How do you grip a patch of protein that is largely greasy, yet dotted with charges and backbone groups that need polar partners? That is the problem posed by this site on a HypC/HybG/HupF family hydrogenase formation chaperone from Enterobacteriaceae. We will compare variants of an 80-residue helical minibinder against it. Every structure and binding effect you meet here comes from a model, and none is an experimental finding.

Here is the target: MCIGIPVQVISPGQWFAQCRDRYGDLIDVDIRLVAPPLAGAWLLTFGGAARREMDETEALEVLAALDSLEQAMFTQSDPLAGFADLLSRTPELPEHLKK

And here is the starting binder, our first lead: NELKKKLEEEERKKEEKKEFDKKIEEAAKKKGSSMAKEFAEIFKKLMDQLMEKLSAAQFAYKSAALLARFLKILSVMKPQ

A model of the two together, with the target as the first chain:
Amino acid sequence: MCIGIPVQVISPGQWFAQCRDRYGDLIDVDIRLVAPPLAGAWLLTFGGAARREMDETEALEVLAALDSLEQAMFTQSDPLAGFADLLSRTPELPEHLKK
Amino acid sequence: NELKKKLEEEERKKEEKKEFDKKIEEAAKKKGSSMAKEFAEIFKKLMDQLMEKLSAAQFAYKSAALLARFLKILSVMKPQ
Repeated sequence: MCIGIPVQVISPGQWFAQCRDRYGDLIDVDIRLVAPPLAGAWLLTFGGAARREMDETEALEVLAALDSLEQAMFTQSDPLAGFADLLSRTPELPEHLKK
Repeated sequence: NELKKKLEEEERKKEEKKEFDKKIEEAAKKKGSSMAKEFAEIFKKLMDQLMEKLSAAQFAYKSAALLARFLKILSVMKPQ
């Protein structure tokens, strides 16, 4: 339980919130250690307990990174599957100078 | 000439891989977690596989992207 997992609050409660995990499943998350979240908020969770709120951009970036890590760990036939968006990009000279 | 260009491209990829491994290892060491070190090895292995499949330009781009994703994973790990 050393890595935090972003989940999205569906229905906040007093001590627990019903959240949607990275697989789309509903789970109960202990929210007693954070400020009461609103529906739609993102929480960084460890072992089913929320540690802090995240903004949506941060949460989505973390989820993409975790998906890539998971695919690299468990998919030996195509370790690049989680990076397909990076493989489709044509390499070009204008790396930092879009302008 | 064609052989020389291929050797130069492979040398550029080797230099980029060296820098990637250095940055990955440094970040994992700063985090101090055995899990961070395990993830670092996974990402280094992935870059080795990419090095064989990609041009130098593609490899450099993927190197930066994978480093960013690795750092994002570390940002959500508990400190040790």

## F39I

We begin on the binder's second helix, where F39 rests against target L69. Swapping in F39I is predicted to make a stronger binder, so this mutant becomes the current lead. Isoleucine keeps the L69 contact, while binder F43 gains target A72 and binder K62 stops packing against target L86. Perhaps the smaller side chain lets the helix settle more comfortably.

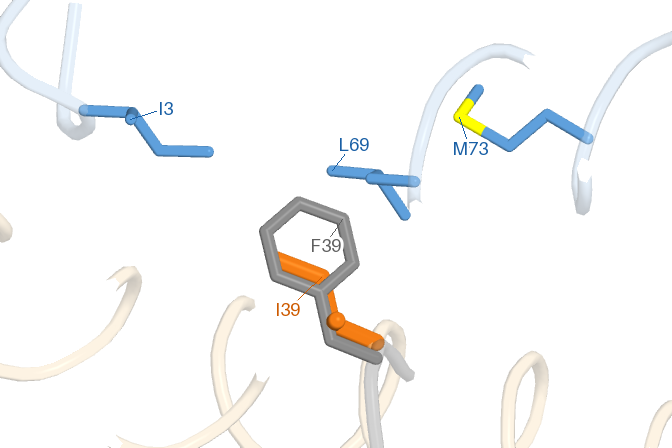
F39I, with the old side chain in gray, the new one in orange, and target I3, L69 and M73 in blue. Only one of the repeated predictions is pictured each time, with dashes for its possible hydrogen bonds; a bond that most other predictions lack is treated as absent in the text.

## M77Y

Binder M77 lies in the loop after the third helix and only grazes target C2 and I3. Honestly, the M77Y mutant looks like a big step backward in the predictions. The model cannot place it on the target with confidence. A rigid ring may not fit where a flexible methionine does.

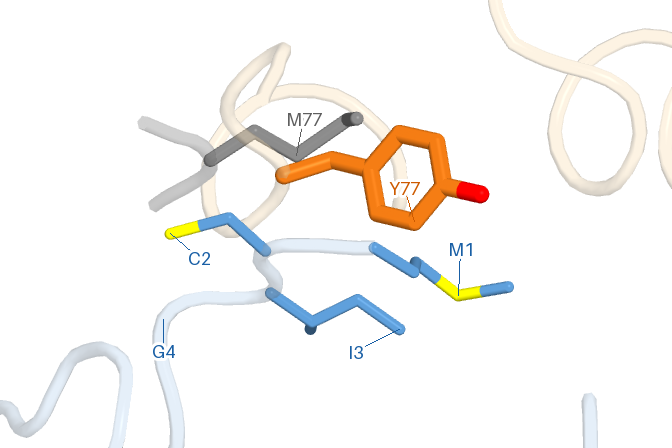
M77Y beside target M1, C2, I3 and G4.

## F43E

Back on the second helix, binder F43 leans on target L69 and A72. Against the current lead, F43E is predicted to give a far poorer binder. No reliable complex emerges, plausibly because we have removed a broad nonpolar surface and put a charge against side chains that cannot pair with it.

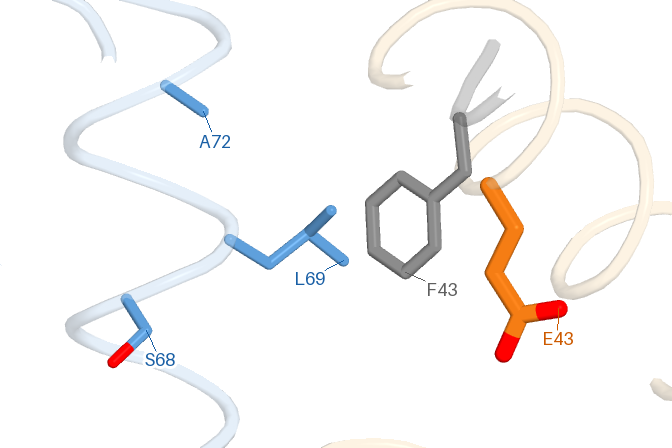
F43E with target S68, L69 and A72.

## K62D

K62, on the binder's third helix, just brushes target F83. Swapping in K62D is expected to weaken binding, so the lysine stays. The aspartate skims target L87, and binder I42 and F43 both lose target A72. A shorter, oppositely charged side chain may disturb the seating of the neighbouring helix, though the contacts don't show how.

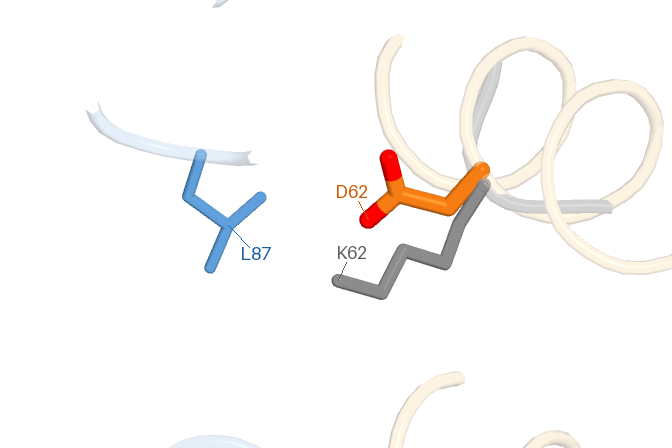
K62D near target L87, with the old binder laid onto the new pose.

## A60G

Binder A60, also on the third helix, makes no lasting contact with the target. In the model, the A60G mutant looks like a large step backward, with no trustworthy bound arrangement. Contacts cannot explain this one. Glycine generally destabilizes helices, so the damage may be to the binder's own fold.

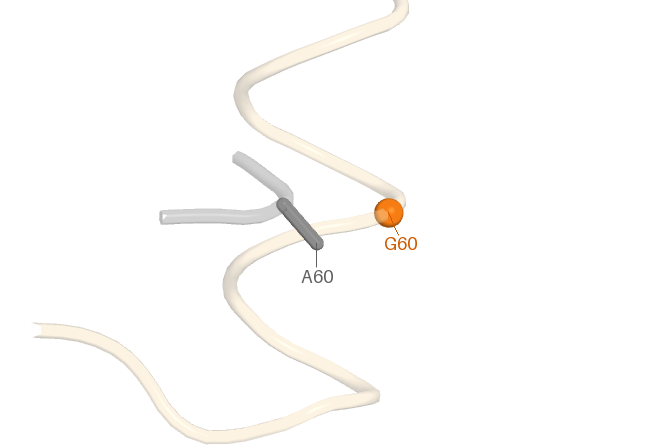
A60G, with no target residue close enough to draw.

## I42L

On the binder's second helix, I42 touches target A72 and M73. Against the current lead, I42L is predicted to leave a poorer binder, and we keep isoleucine. Leucine holds only A72, and the pose shifts. Binder F43 trades target L69 and A72 for F83, binder L46 and L50 reach target L80 and L87 respectively, and binder K72 loses target A65. These side chains are isomers, so shape is the likely issue.

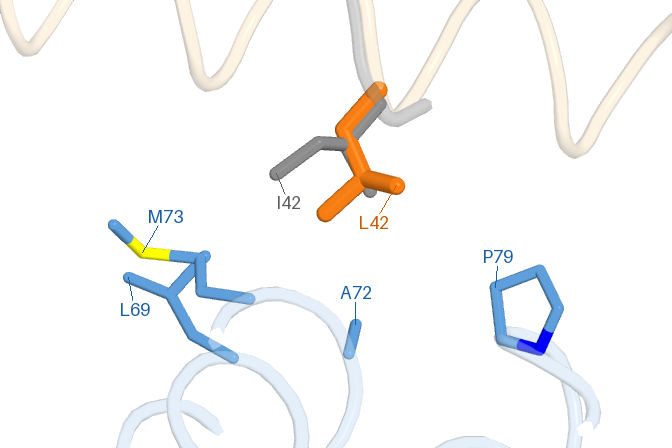
I42L with target L69, A72, M73 and P79, the old binder laid onto the new pose.

## V76W

Binder V76, at the end of the third helix, nestles against target L44 and V62, and its backbone hydrogen-bonds to that of target G4. Swapping in V76W is predicted to make a much weaker binder. The model finds no convincing way to dock it. Tryptophan is probably too bulky to let the two backbones meet.

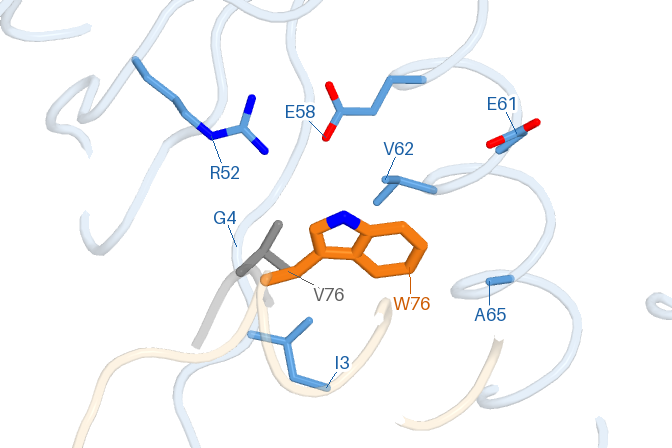
V76W among target I3, G4, R52, E58, E61, V62 and A65.

## R69K

R69, on the binder's third helix, lies against target A64 and A65 and hydrogen-bonds to target S68. Honestly, the R69K mutant looks like an improvement in the model, and it becomes the current lead, with F39I retained. Lysine keeps A65 and the hydrogen bond, and now packs against S68 instead of A64. Its slimmer tip may sit more neatly on these small residues.

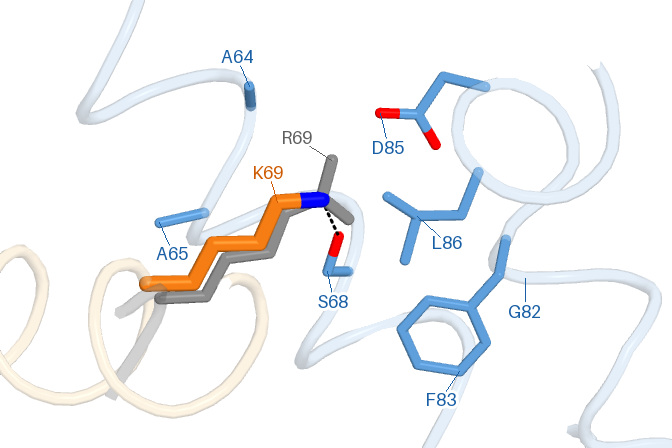
R69K with target A64, A65, S68 and D85 among the residues drawn.

## L54Y

Binder L54 sits in the loop between the second and third helices, without a consistent partner on the target. Against the current lead, L54Y is predicted to bind less well. Tyrosine reaches target L87, and other binder residues gain target L80, F83 and the backbone of L86. But binder I42 and F43 lose target L69, and I42 also loses target A72. The new contacts apparently don't repay those losses.

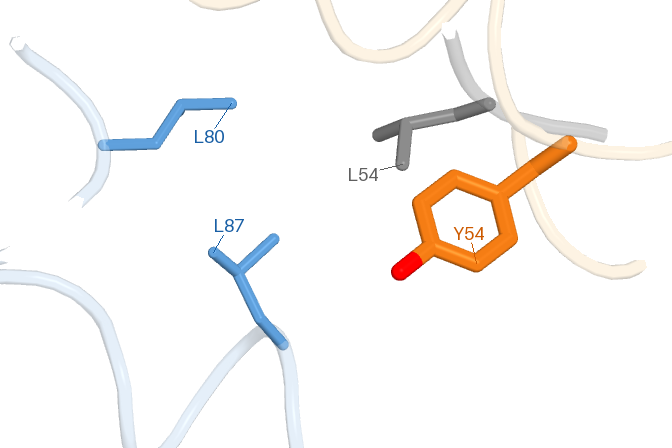
L54Y beside target L80 and L87.

## L50M

L50, on the binder's second helix, has no persistent target contact in the current lead. Swapping in L50M is expected to leave a far weaker binder. Methionine meets target L80, L86 and L87, while binder I42 and F43 give up the same contacts as in L54Y. The binder may again be drawn toward a less useful patch, although that doesn't explain why the penalty is larger.

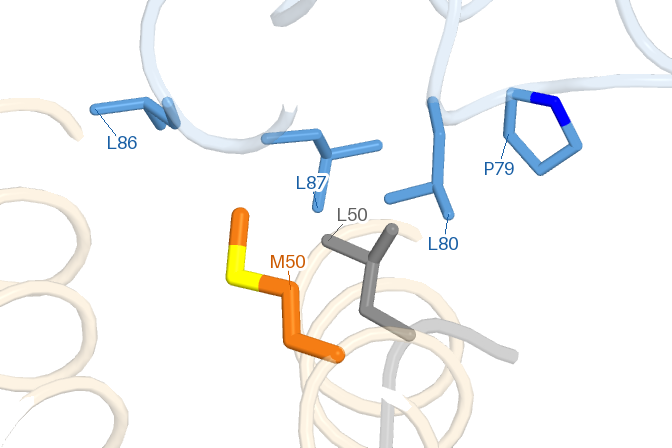
L50M with target P79, L80, L86 and L87.

## I42L with K69 in place

Now I42L returns, in a lead where binder I42 touches target L69, A72 and M73. This mutant looks like a major step backward in the predictions. Leucine makes only glancing contact with those residues, binder F43 loses target L69, and binder K69 loses both its packing and its hydrogen bond with target S68. Isoleucine's branch near the backbone seems to help seat the wider interface.

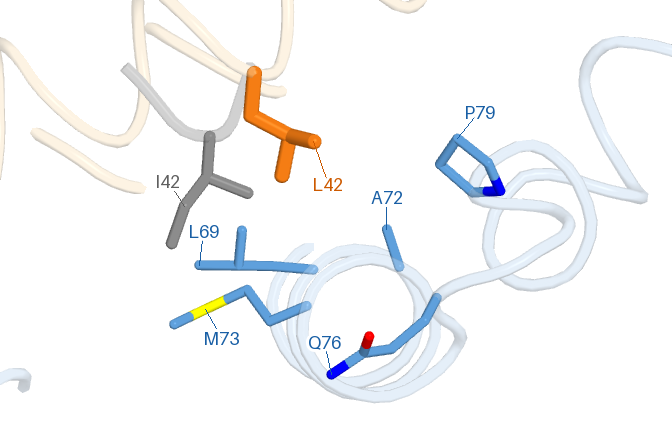
I42L alongside target L69, A72, M73, Q76 and P79.

## L46A

One helical turn along, binder L46 lightly touches target A72. Against the current lead, L46A is predicted to make a poorer binder. Alanine and binder F43 now meet target F83, and binder Q49 meets target P79 and L80. Meanwhile binder I42 loses target L69 and A72, and F43 also leaves L69. Leucine may be acting as a spacer that sets the angle of the helix.

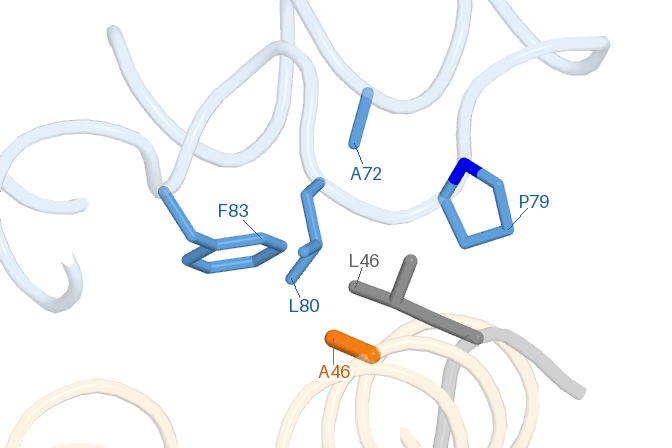
L46A with target A72, P79, L80 and F83.

## L46I

What if that same leucine, at the edge of target A72, becomes isoleucine? Swapping in L46I is computed to weaken binding, so L46 stays. Isoleucine contacts target F83, and binder F43 and Q49 make the same gains as with alanine. Binder I42, F43 and K69 lose packing on target A72, L69 and S68 respectively. Since size is preserved, leucine's particular shape probably matters.

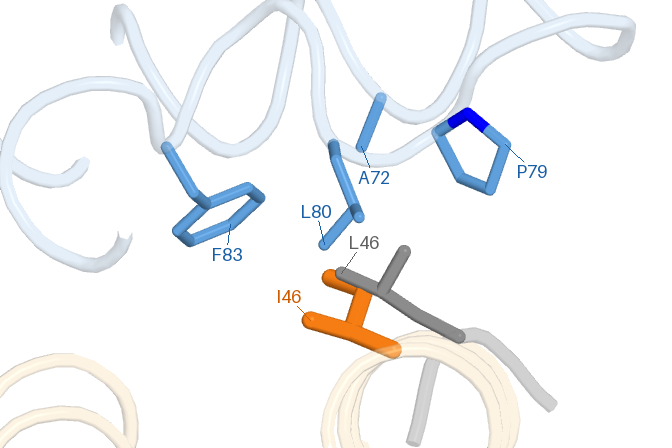
L46I near target A72, P79, L80 and F83.

## I73L

On the binder's third helix, I73 contacts target I3, A65 and L69. Honestly, the I73L mutant looks like an improvement in the predictions, and the mutation joins F39I and R69K in the current lead. Leucine keeps A65 and L69 and exchanges I3 for target L66, while binder I42 gains target Q76. Branching farther from the backbone may let it fit more closely against the target helix.

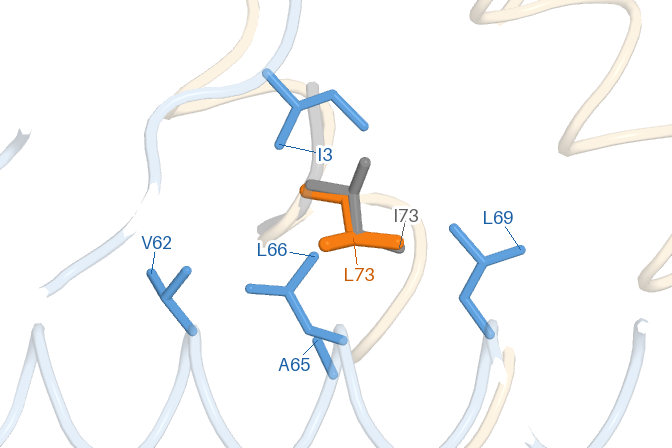
I73L among target I3, V62, A65, L66 and L69.

## I42Y

Binder I42 now touches target L69, A72, M73 and Q76, and its backbone hydrogen-bonds to Q76. Against the current lead, I42Y is predicted to give a poorer binder. Tyrosine loses L69 and the hydrogen bond but keeps the other packing, and binder K72 picks up target A65. Like leucine, the ring seems unable to reproduce isoleucine's fit.

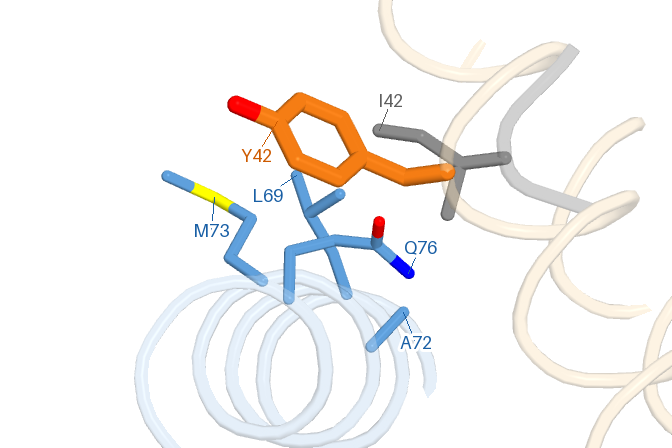
I42Y with target L69, A72, M73 and Q76.

## K69M

Binder K69 lies across target A65 and S68, donating a hydrogen bond to the serine. Swapping in K69M is predicted to leave a much weaker binder. Methionine preserves the packing but loses the hydrogen bond. Arginine and lysine both offer a positively charged donor here, so the bond, the charge or both are probably what we are missing.

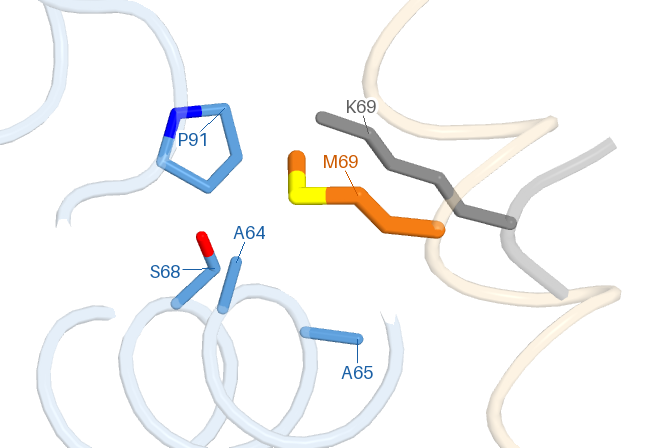
K69M beside target A64, A65, S68 and P91.

## V76R

We return to binder V76, still tucked against target L44 and V62 and bonded through its backbone to target G4. In the model, the V76R mutant looks like a long step backward, and no dependable pose is found. As with tryptophan, size is a likely problem, and arginine also brings a charge to a nonpolar spot.

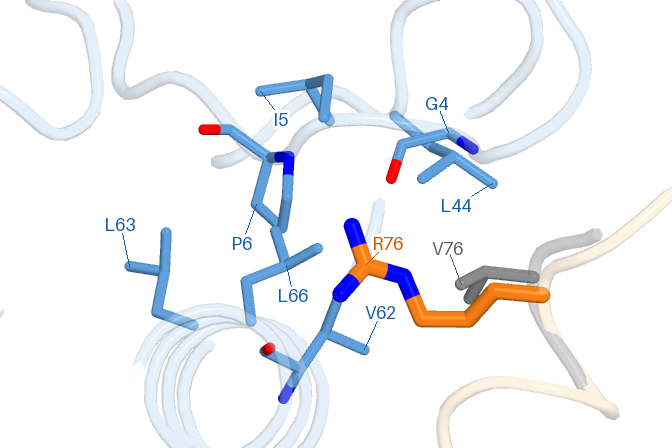
V76R laid onto the earlier design's pose, with target G4, I5, P6, L44, V62, L63 and L66.

## What this target asks of a binder

The best design of the series is F39I+R69K+I73L. It is predicted to bind far better than the start, and its interface is modelled with confidence.

Here is its sequence: NELKKKLEEEERKKEEKKEFDKKIEEAAKKKGSSMAKEIAEIFKKLMDQLMEKLSAAQFAYKSAALLAKFLKLLSVMKPQ

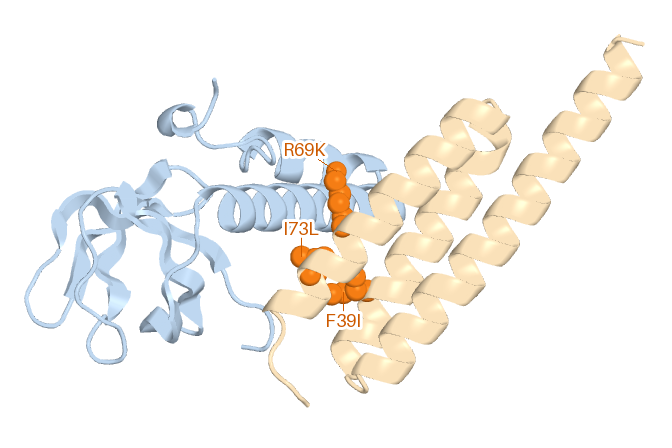
The whole final complex, with the target in pale blue, the binder in pale orange, and the side chains that differ from the start as orange spheres.

So what do the predictions favor? First, closely fitted nonpolar side chains along the target helix from A65 to M73. On the binder, that means isoleucine at 39 and 42, phenylalanine at 43, and leucine at 46 and 73. Notice that the choice between leucine and isoleucine has to be made position by position.

Second, they favor a hydrogen-bond donor for target S68, with lysine the best of the residues tried at binder position 69. The best design also retains a salt bridge from binder K72 to target E61, though no mutant tests it directly. At binder position 76, compact valine suits target L44 and V62, while the backbones of binder V76 and K78 pair with those of target G4 and C2, and binder M77 lies against target I3.

The predictions disfavor large side chains at binder position 76, tyrosine at 77, acidic residues at 43 or 62, and glycine in the helix at 60. They also disfavor reaching for the target stretch from P79 to L87 at the expense of the hold on its L69 and A72.